Researcher: The target is hydroxyisourate hydrolase from Metabacillus: MTITLSIHVLDLNSGVPAEGVKIEFWKIDETNMYLVTKFITNQDGRITPQLIEQAGEYQLLFYIGDYFKSKTIHLSKPMFLNKVPIQFGIEISNRNYHIPLLISPWGYQTYRGS

The starting antibody Fv, numbered sequentially along each chain, is: VH: QVQLQQSGSEMARPGASVKLPCKASGDTFNESSIHWVKQRHGHGPEWIGNIYVLSEYINYAEKFKNKVTLTVDRSSRTVYMHLSRLTSEDSAVYYCTRLNYSTQRYYWGQGTSLTVSS VL: DILMTQTPLSLPVSLGDQASISCRSSQNVPEKNGRNSFEWYLQRPGQSPKLLIYKASTRASGVPDRFSGSGSGTDFTLKISRVEAEDLGIYYCFQDSDDRLTFGGGTKLEIK

Here is the predicted structure of the unmutated complex.
């Protein structure tokens, strides 16, 4: 049984897809987390969709601070938002999970997309 | 138990290219990162880079990024390290290794001895 | 870049001596999700490196209890309580920080 994971990051500060965002993908197992893989978003703010074979708990960690530092904008020190974790569950009964992330230096929003 | 299988020795001429395999067996290949390490005779080990199998996300050490290309073939469960424009300084033993999160230690292949000579 | 500095570079001993090897990291060795990435390796002449200690202090399978590792953060120590002939060779410290593997320069354990 395979499950598709897709991600889309939109830069609400500039109104464009967030290209070049580093992402860590972790699997959560009771008391441990282990790094499954890393991504970097493409010019459309997306990753190549991933085939996930196991249900369970996961975390995506988005390095949005590094992303915004690469832009010519003023940022606080320390940054208000630096790394954004999104923990979520994958059920064996669902075939597709889409994780949109809307980012600015001062806020973010995620939800289960379609 | 993860095992990493490497070729024993490779021979090449200066200026040529070589492709070194690292085949994983008996484990979750897709959920891993494979690292490569160079050790010249009489020197300490030196990190080259790594590749995440699932996403093909790659890191290179700065000194190797114009020498080395990492690729993966999921169907054969093999990672390849491509070395280009070979010189005698590329003669070394090359190891592949990966972290096993359950045991929290690195497991190593036996190494490939590359000899670059006329 | 992370620098791992081993001291001493050469450690002459008599068989049966205690031996102590230090490794200092230029940056804190990370403890990622409860895992300390610090390891010790022994490379005997003509052989591949062999894992001795992982997670800073855990002996690998088959490693005698005369080997012990300790330390955290930036400072780590390997001790051998009674040096035997099979312990001679070059010892390397190792760490993993954000995918980058770094090795120390080595400590050669040799007979006086």
């Amino acid at each position: 049984m395979t499950i598709t994971l897709s991600i889309h990051v939109l830069d609400l500060n500039s109104g464009v897809p967030a290209e070049g965002v580093k992402i860590e993908f972790w699997k959560i197992d009771e008391t441990n987390m282990y790094l499954v893989t890393k991504f970097i978003t493409n010019q459309d703010g997306r990753i190549t969709p991933q085939l996930i074979e196991q249900a369970g708990e996961y975390q995506l960690l988005f390095y949005i601070g590094d992303y915004f530092k690469s832009k010519t904008i003023h940022l606080s020190k320390p940054m208000f938002l630096n790394k954004v974790p999104i923990q979520f569950g994958i059920e064996i009964s669902n075939r597709n999970y889409h994780i949109p992330l809307l980012i600015s230096p001062w806020g973010y929003q995620t939800y289960r997309g379609s | 138990q993860v095992q990493l299988q490497q070729s024993g020795s490779e021979m090449a001429r200066p200026g040529a290219s070589v492709k070194l395999p690292c085949k994983a067996s008996g484990d979750t290949f897709n959920e891993s990162s494979i690292h490569w390490v160079k050790q010249r005779h009489g020197h300490g080990p030196e990190w080259i880079g790594n590749i995440y199998v699932l996403s093909e996300y790659i890191n290179y050490a700065e000194k190797f990024k114009n020498k080395v290309t990492l690729t993966v073939d999921r169907s054969s469960r093999t990672v390849y390290m491509h070395l280009s424009r070979l010189t005698s300084e590329d003669s070394a033993v090359y190891y592949c290794t990966r972290l096993n999160y359950s045991t929290q230690r690195y497991y190593w292949g036996q190494g490939t001895s590359l000899t670059v000579s006329s | 870049d992370i620098l791992m500095t081993q001291t001493p570079l050469s450690l002459p001993v008599s068989l049966g001596d205690q031996a102590s090897i230090s490794c200092r990291s230029s940056q804190n060795v990370p403890e990622k999700n409860g895992r300390n990435s610090f390891e010790w390796y022994l490379q005997r002449p003509g052989q591949s490196p062999k894992l001795l200690i992982y997670k800073a202090s855990t002996r690998a399978s088959g490693v005698p209890d005369r080997f012990s590792g300790s330390g955290s953060g930036t400072d780590f120590t390997l001790k051998i309580s009674r040096v035997e002939a099979e312990d001679l060779g070059i010892y390397y410290c190792f760490q993993d920080s954000d995918d980058r593997l770094t090795f120390g320069g080595g400590t050669k354990l040799e007979i006086k």

Modeller: All structures and binding outcomes here are predictions, with no experimental measurements behind them.

Researcher: Is light Asn33Gly + Asp99Val deleterious to binding?

Modeller: Yes, severely, by prediction. In the starting design, our reference, light Asn33 in CDR-L1 rests against target Trp26, and light Asp99 in CDR-L3 forms a salt bridge with target Lys38. The variant removes one side chain and the other's charge, and no reliable complex emerges. Either loss could be responsible.

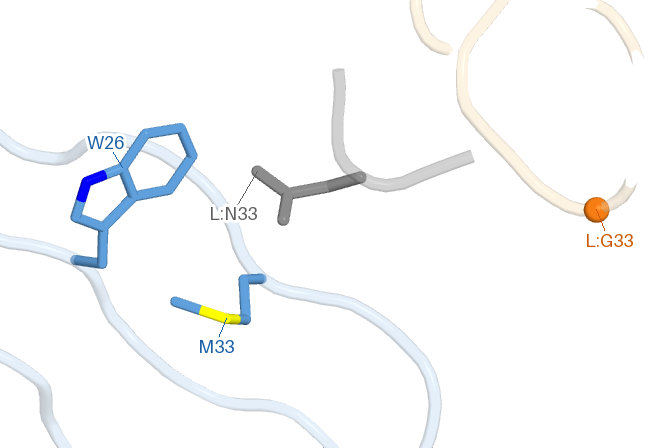
Light Asn33Gly overlaid on the reference pose near target Trp26 and Met33, with the old side chain gray, the new orange and the target blue. Each close-up shows one of several predicted models, with close polar atoms joined by dashes; only those that persist from model to model count as bonds in the text.

Researcher: How does heavy Tyr52Ser + light Asn33Gln affect the favourability of binding?

Modeller: Predicted favourability is about unchanged, so the reference stays. Heavy Tyr52 in CDR-H2 lies along target Leu35 to Lys38; serine covers only Thr37 but hydrogen-bonds to the Val36 backbone. Light Gln33 trades target Trp26 for Met33, including a backbone hydrogen bond. New CDR-H1 contacts may offset the lost CDR-H2 packing.

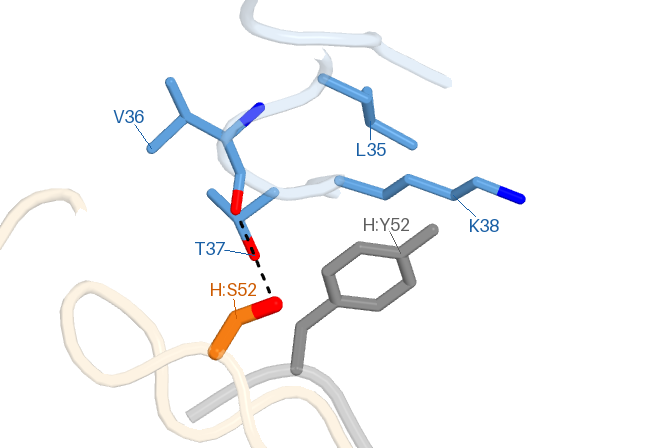
Heavy Tyr52Ser beside target Leu35, Val36, Thr37 and Lys38.

Researcher: Is heavy Ser32Ala + light Lys32Leu harmful or helpful to the complex?

Modeller: Very harmful, as modelled. Heavy Ser32 only grazes target Val36, and light Lys32 and both replacements lack persistent contacts. Elsewhere, heavy Tyr52 loses target Lys38 and heavy Tyr101 loses target Leu35, which hints at an indirect effect on the loops.

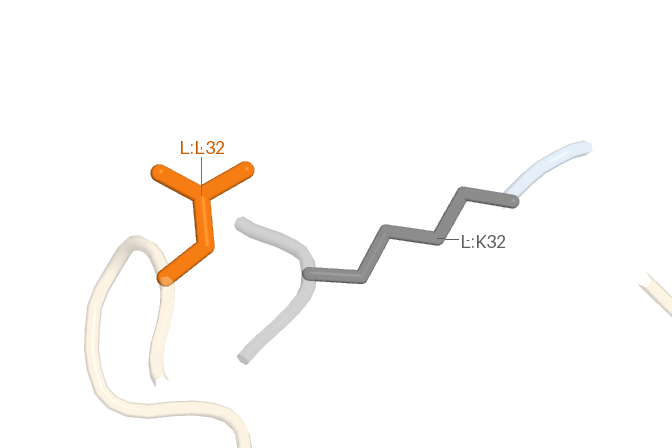
Light Lys32Leu, with the old binder overlaid on the new pose and no target residue close enough to draw.

Researcher: Is light Lys32Trp + Asp98Tyr worth pursuing?

Modeller: No, its predicted binding is far worse, with no dependable pose. Light Asp98 in CDR-L3 forms a second salt bridge to target Lys38, which tyrosine cannot replace. That loss may matter, as may the added bulk at light 32.

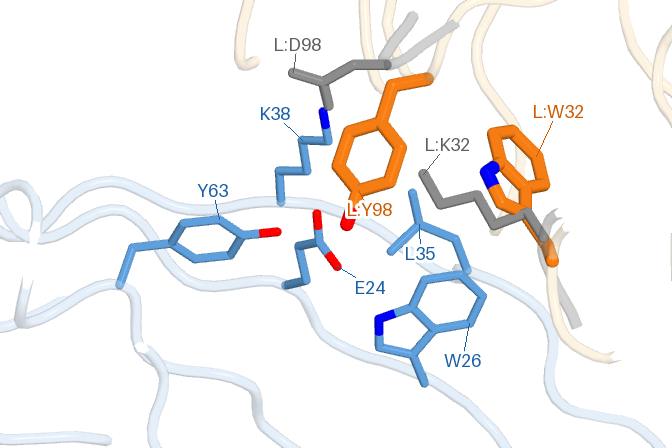
Light Asp98Tyr and Lys32Trp overlaid on the reference pose near target Glu24, Trp26 and Lys38.

Researcher: Where does heavy Thr28Asn + light Lys32Arg stand relative to the reference?

Modeller: Ahead in predicted binding, and it becomes the reference. Light Arg32 forms a salt bridge with target Glu24 and leans on Trp26, where lysine held nothing. Its broad guanidinium group suits both carboxylates and aromatic rings. Heavy 28 has no lasting contact either way, so arginine is the likelier contributor, though it is not isolated.

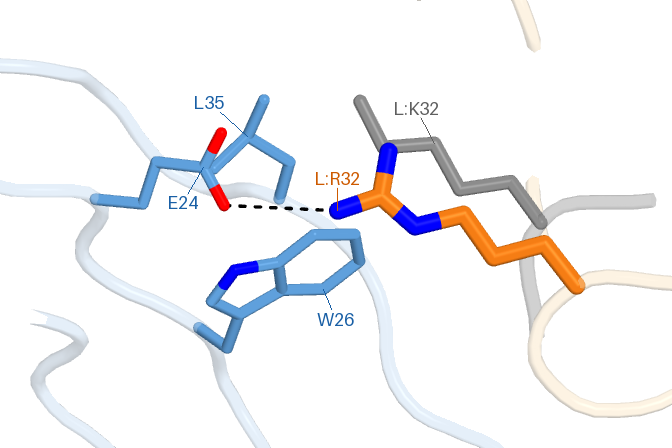
Light Lys32Arg beside target Glu24, Trp26 and Leu35.

Researcher: After heavy Tyr101His + light Pro30Leu, does the binder attach better?

Modeller: Yes, it is predicted to, and this is the new reference. The smaller heavy His101 in CDR-H3 keeps target Tyr34 but gives up Leu35. Light 30 stays off the target. Light Asn33 gains a hydrogen bond to the target Met33 backbone, while light Arg32 leaves Trp26. Removing proline might let CDR-L1 settle differently, but the contacts don't establish that.

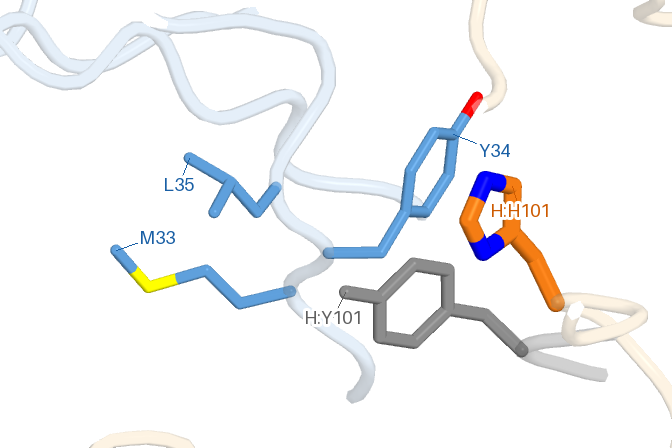
Heavy Tyr101His beside target Met33, Tyr34 and Leu35.

Researcher: Is heavy Asn30Ser + Ser55Val deleterious?

Modeller: Yes, the predicted loss is large. Heavy Ser55 in CDR-H2 hydrogen-bonds to target Thr37 and the Lys38 backbone; valine has no polar group and keeps only the packing on Phe39. Heavy 30 also loses its hydrogen bond to target Glu53. Those polar partners are probably left less well satisfied.

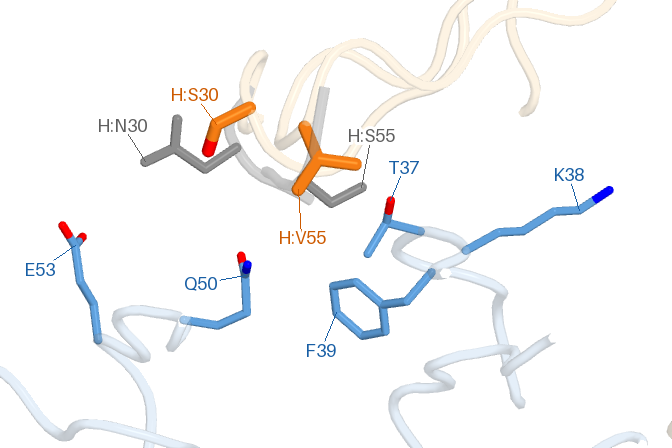
Heavy Ser55Val and Asn30Ser near target Thr37, Lys38, Phe39 and Glu53.

Researcher: What does heavy Tyr52Asp + Tyr57Pro do to the favourability of binding?

Modeller: It falls steeply in the prediction, and the binder finds no convincing placement. These two CDR-H2 rings cover much of the target strand from Leu35 to Ile40. Aspartate brings charge to a partly hydrophobic surface, and proline removes an aromatic face while constraining the backbone. Both could contribute.

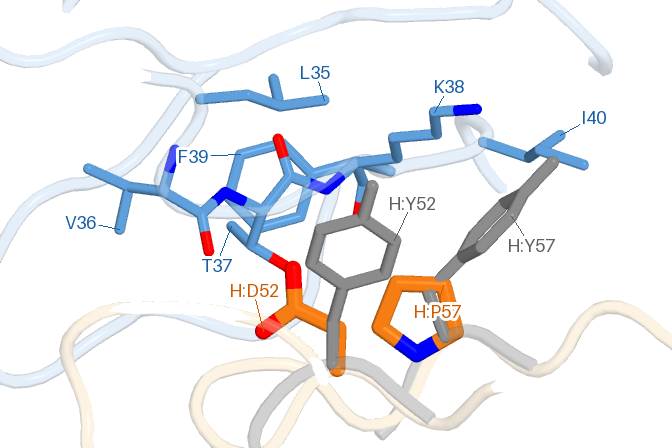
Heavy Tyr52Asp and Tyr57Pro overlaid on the reference pose along target Leu35 to Ile40.

Researcher: Is heavy Tyr52Leu + light Asn33Phe harmful or helpful?

Modeller: Harmful to the modelled complex. Heavy Leu52 touches only target Thr37 and cannot offer the hydrogen bond serine made. Light Phe33 meets target Trp26 and Met33, but the bond to the Met33 backbone disappears, as does light Asp99's salt bridge. New contacts from heavy 28, 31 and 54 apparently don't compensate.

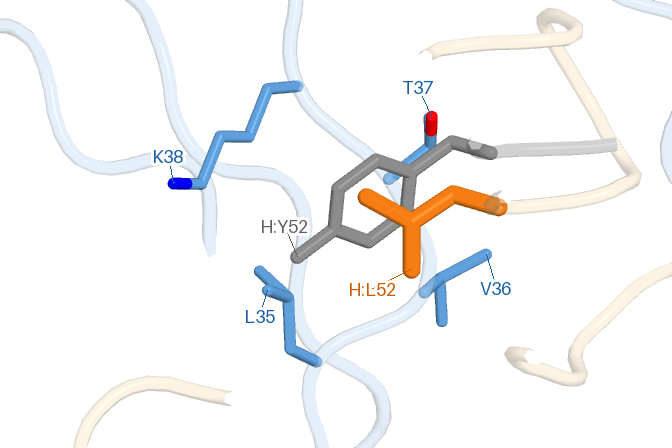
Heavy Tyr52Leu beside target Leu35, Val36, Thr37 and Lys38.

Researcher: Is heavy Ser55Tyr + His101Val worth pursuing?

Modeller: No, it is expected to bind worse. Heavy Val101 still touches target Tyr34. Heavy Tyr55 reaches target Phe39, Ile47, Gln50 and the Ile40 backbone, but abandons serine's hydrogen bonds to Thr37 and Lys38. Heavy Glu31 also loses its bond to target Tyr34 and approaches Glu53, a possible repulsion.

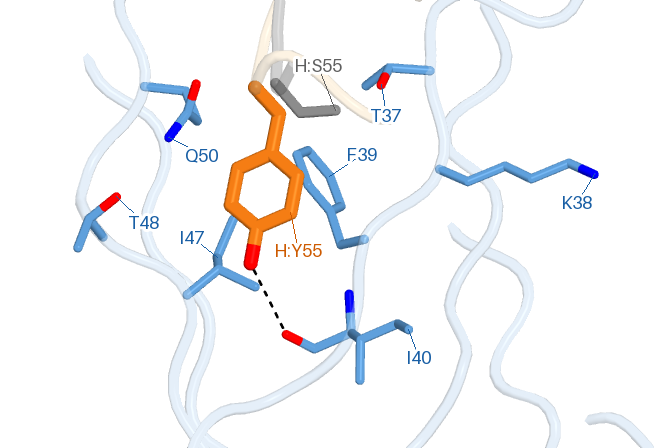
Heavy Ser55Tyr among target Thr37 to Ile40, Ile47 and Gln50.

Researcher: Where does heavy His101Trp + light Asp99Glu stand?

Modeller: Far behind the reference in predicted binding. Heavy Trp101 extends from target Tyr34 to Lys27 and Val36, and light Glu99 keeps the Lys38 salt bridge while adding Leu35. However, heavy Tyr52 loses target Lys38, heavy Tyr57 loses Phe39, and heavy Glu31 again nears Glu53. The larger side chains may displace their neighbours.

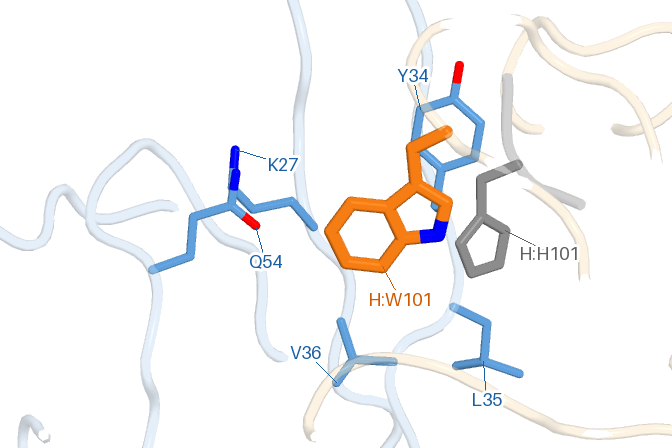
Heavy His101Trp near target Lys27, Tyr34, Leu35 and Val36.

Researcher: Does the binder attach better after heavy Tyr52Asp + light Asp99Tyr?

Modeller: No, it is predicted to attach far less well, without a credible pose. Heavy Tyr52's ring and light Asp99's charge, both directed at target Lys38, go together. This echoes earlier variants, but neither position is changed alone.

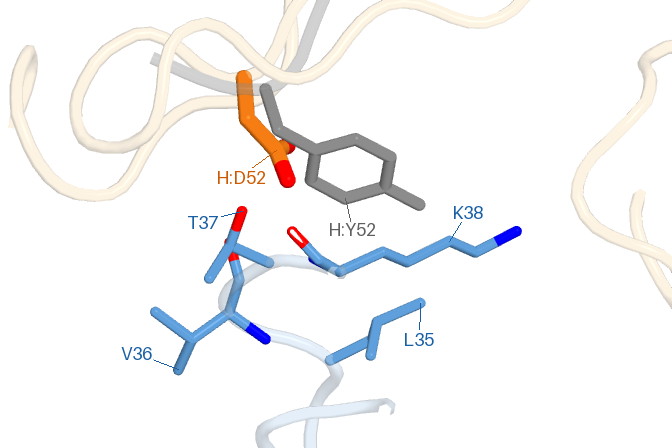
Heavy Tyr52Asp overlaid on the reference pose beside target Leu35 to Lys38.

Researcher: Is heavy Asn28Ser + Leu54Asn deleterious?

Modeller: Yes, strongly so in the model. Heavy Leu54 in CDR-H2 sits against target Thr37 and Gln50, whereas asparagine merely brushes Gln50 and Leu51. Heavy 28 loses only a faint contact with target Gln54, so the missing hydrophobic packing seems the likelier cause.

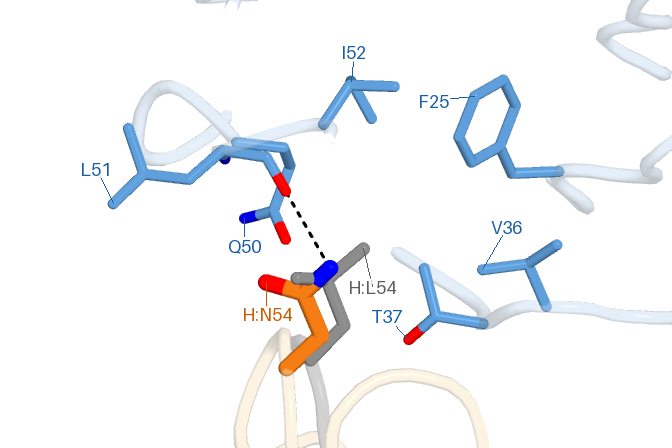
Heavy Leu54Asn near target Thr37, Gln50 and Leu51.

Researcher: How does heavy Leu54Ile + Asn59Asp affect the favourability of binding?

Modeller: Computed favourability goes down. Heavy Asp59 turns a marginal contact with target Lys38 into a salt bridge. But heavy Ile54 moves from target Thr37 and Gln50 to Leu51, and heavy Ser55 loses Phe39 and its bond to the Lys38 backbone. Isoleucine's different branching may unsettle the loop.

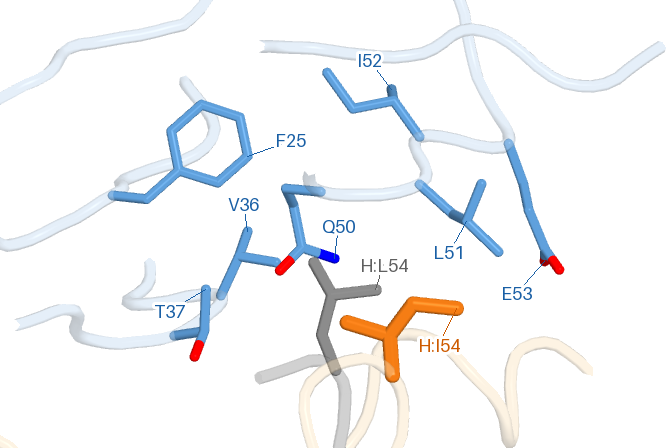
Heavy Leu54Ile near target Thr37, Gln50 and Leu51.

Researcher: Is heavy Glu31Phe harmful or helpful?

Modeller: Helpful, by prediction, and it becomes the reference. Heavy Glu31 in CDR-H1 had a salt bridge to target Lys27, a hydrogen bond to Tyr34 and contact with Val36. Phenylalanine nestles among Tyr34, Val36, Ile52, Gln54 and Tyr58. Heavy Asn28 now hydrogen-bonds to target Tyr34 and Gln54, and heavy Leu54 reaches Phe25. This lone substitution earns the credit, probably because burying a ring in that largely hydrophobic patch outweighs the polar contacts.

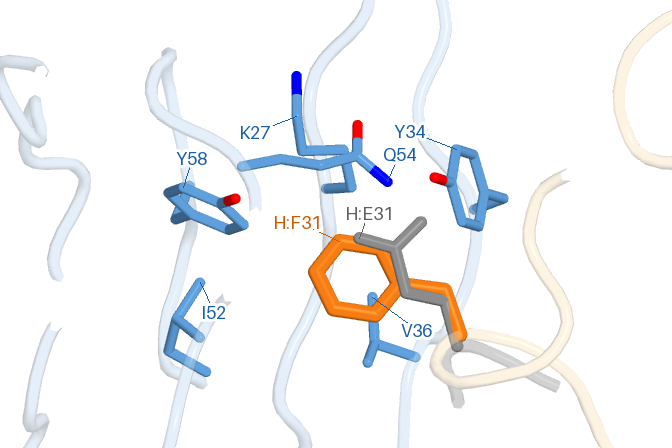
Heavy Glu31Phe among target Lys27, Tyr34, Val36, Ile52, Gln54 and Tyr58.

Researcher: Is heavy Ser55Asn + Tyr57Trp worth pursuing?

Modeller: Yes, it is predicted to bind better and is carried forward. Unlike valine or tyrosine, heavy Asn55 preserves the hydrogen bonds to target Thr37 and the Lys38 backbone. Heavy Trp57 spans target Lys38, Phe39 and Ile40, where the reference's tyrosine misses Phe39. The wider ring plausibly helps, though the substitutions aren't separated.

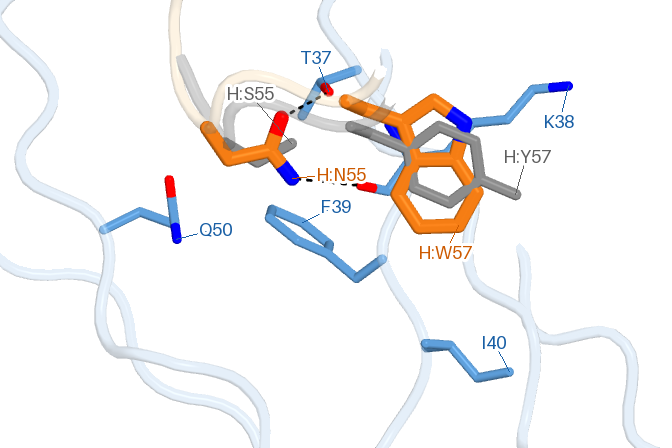
Heavy Ser55Asn and Tyr57Trp along target Thr37 to Ile40.

Researcher: Which design is best overall?

Modeller: That last variant, which has a confidently modelled interface and far better predicted binding than the start. It carries heavy Thr28Asn + Glu31Phe + Ser55Asn + Tyr57Trp + Tyr101His and light Pro30Leu + Lys32Arg: VH: QVQLQQSGSEMARPGASVKLPCKASGDNFNFSSIHWVKQRHGHGPEWIGNIYVLNEWINYAEKFKNKVTLTVDRSSRTVYMHLSRLTSEDSAVYYCTRLNHSTQRYYWGQGTSLTVSS VL: DILMTQTPLSLPVSLGDQASISCRSSQNVLERNGRNSFEWYLQRPGQSPKLLIYKASTRASGVPDRFSGSGSGTDFTLKISRVEAEDLGIYYCFQDSDDRLTFGGGTKLEIK

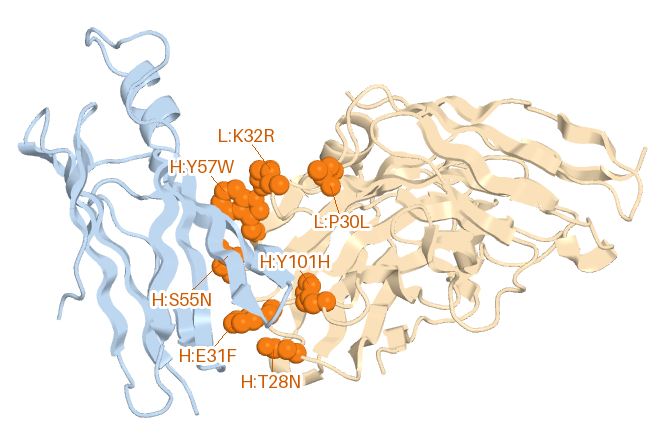
The final complex, with the target pale blue, the binder pale orange and side chains that differ from the start as orange spheres.

Researcher: What does this target want from a binder?

Modeller: The predictions favor close coverage of the target strand from Tyr34 to Ile40. That means phenylalanine at heavy 31 in the hydrophobic patch, leucine at heavy 54, a small hydrogen-bonding side chain at heavy 55, a broad aromatic at heavy 57, and histidine at heavy 101 against target Tyr34. Tyrosine suits heavy 52, although serine is tolerated in one pairing.

On the light chain, they favor arginine at 32 for target Glu24, asparagine at 33 for target Met33 and Trp26, and aspartates at 98 and 99 for target Lys38.

They disfavor removing those light-chain charges, aspartate at heavy 52, proline at heavy 57, replacing heavy Leu54, and hydrophobic or bulky residues at heavy 55, though this evidence comes from paired substitutions. Extra bulk or another salt bridge is not expected to pay when neighbouring contacts suffer.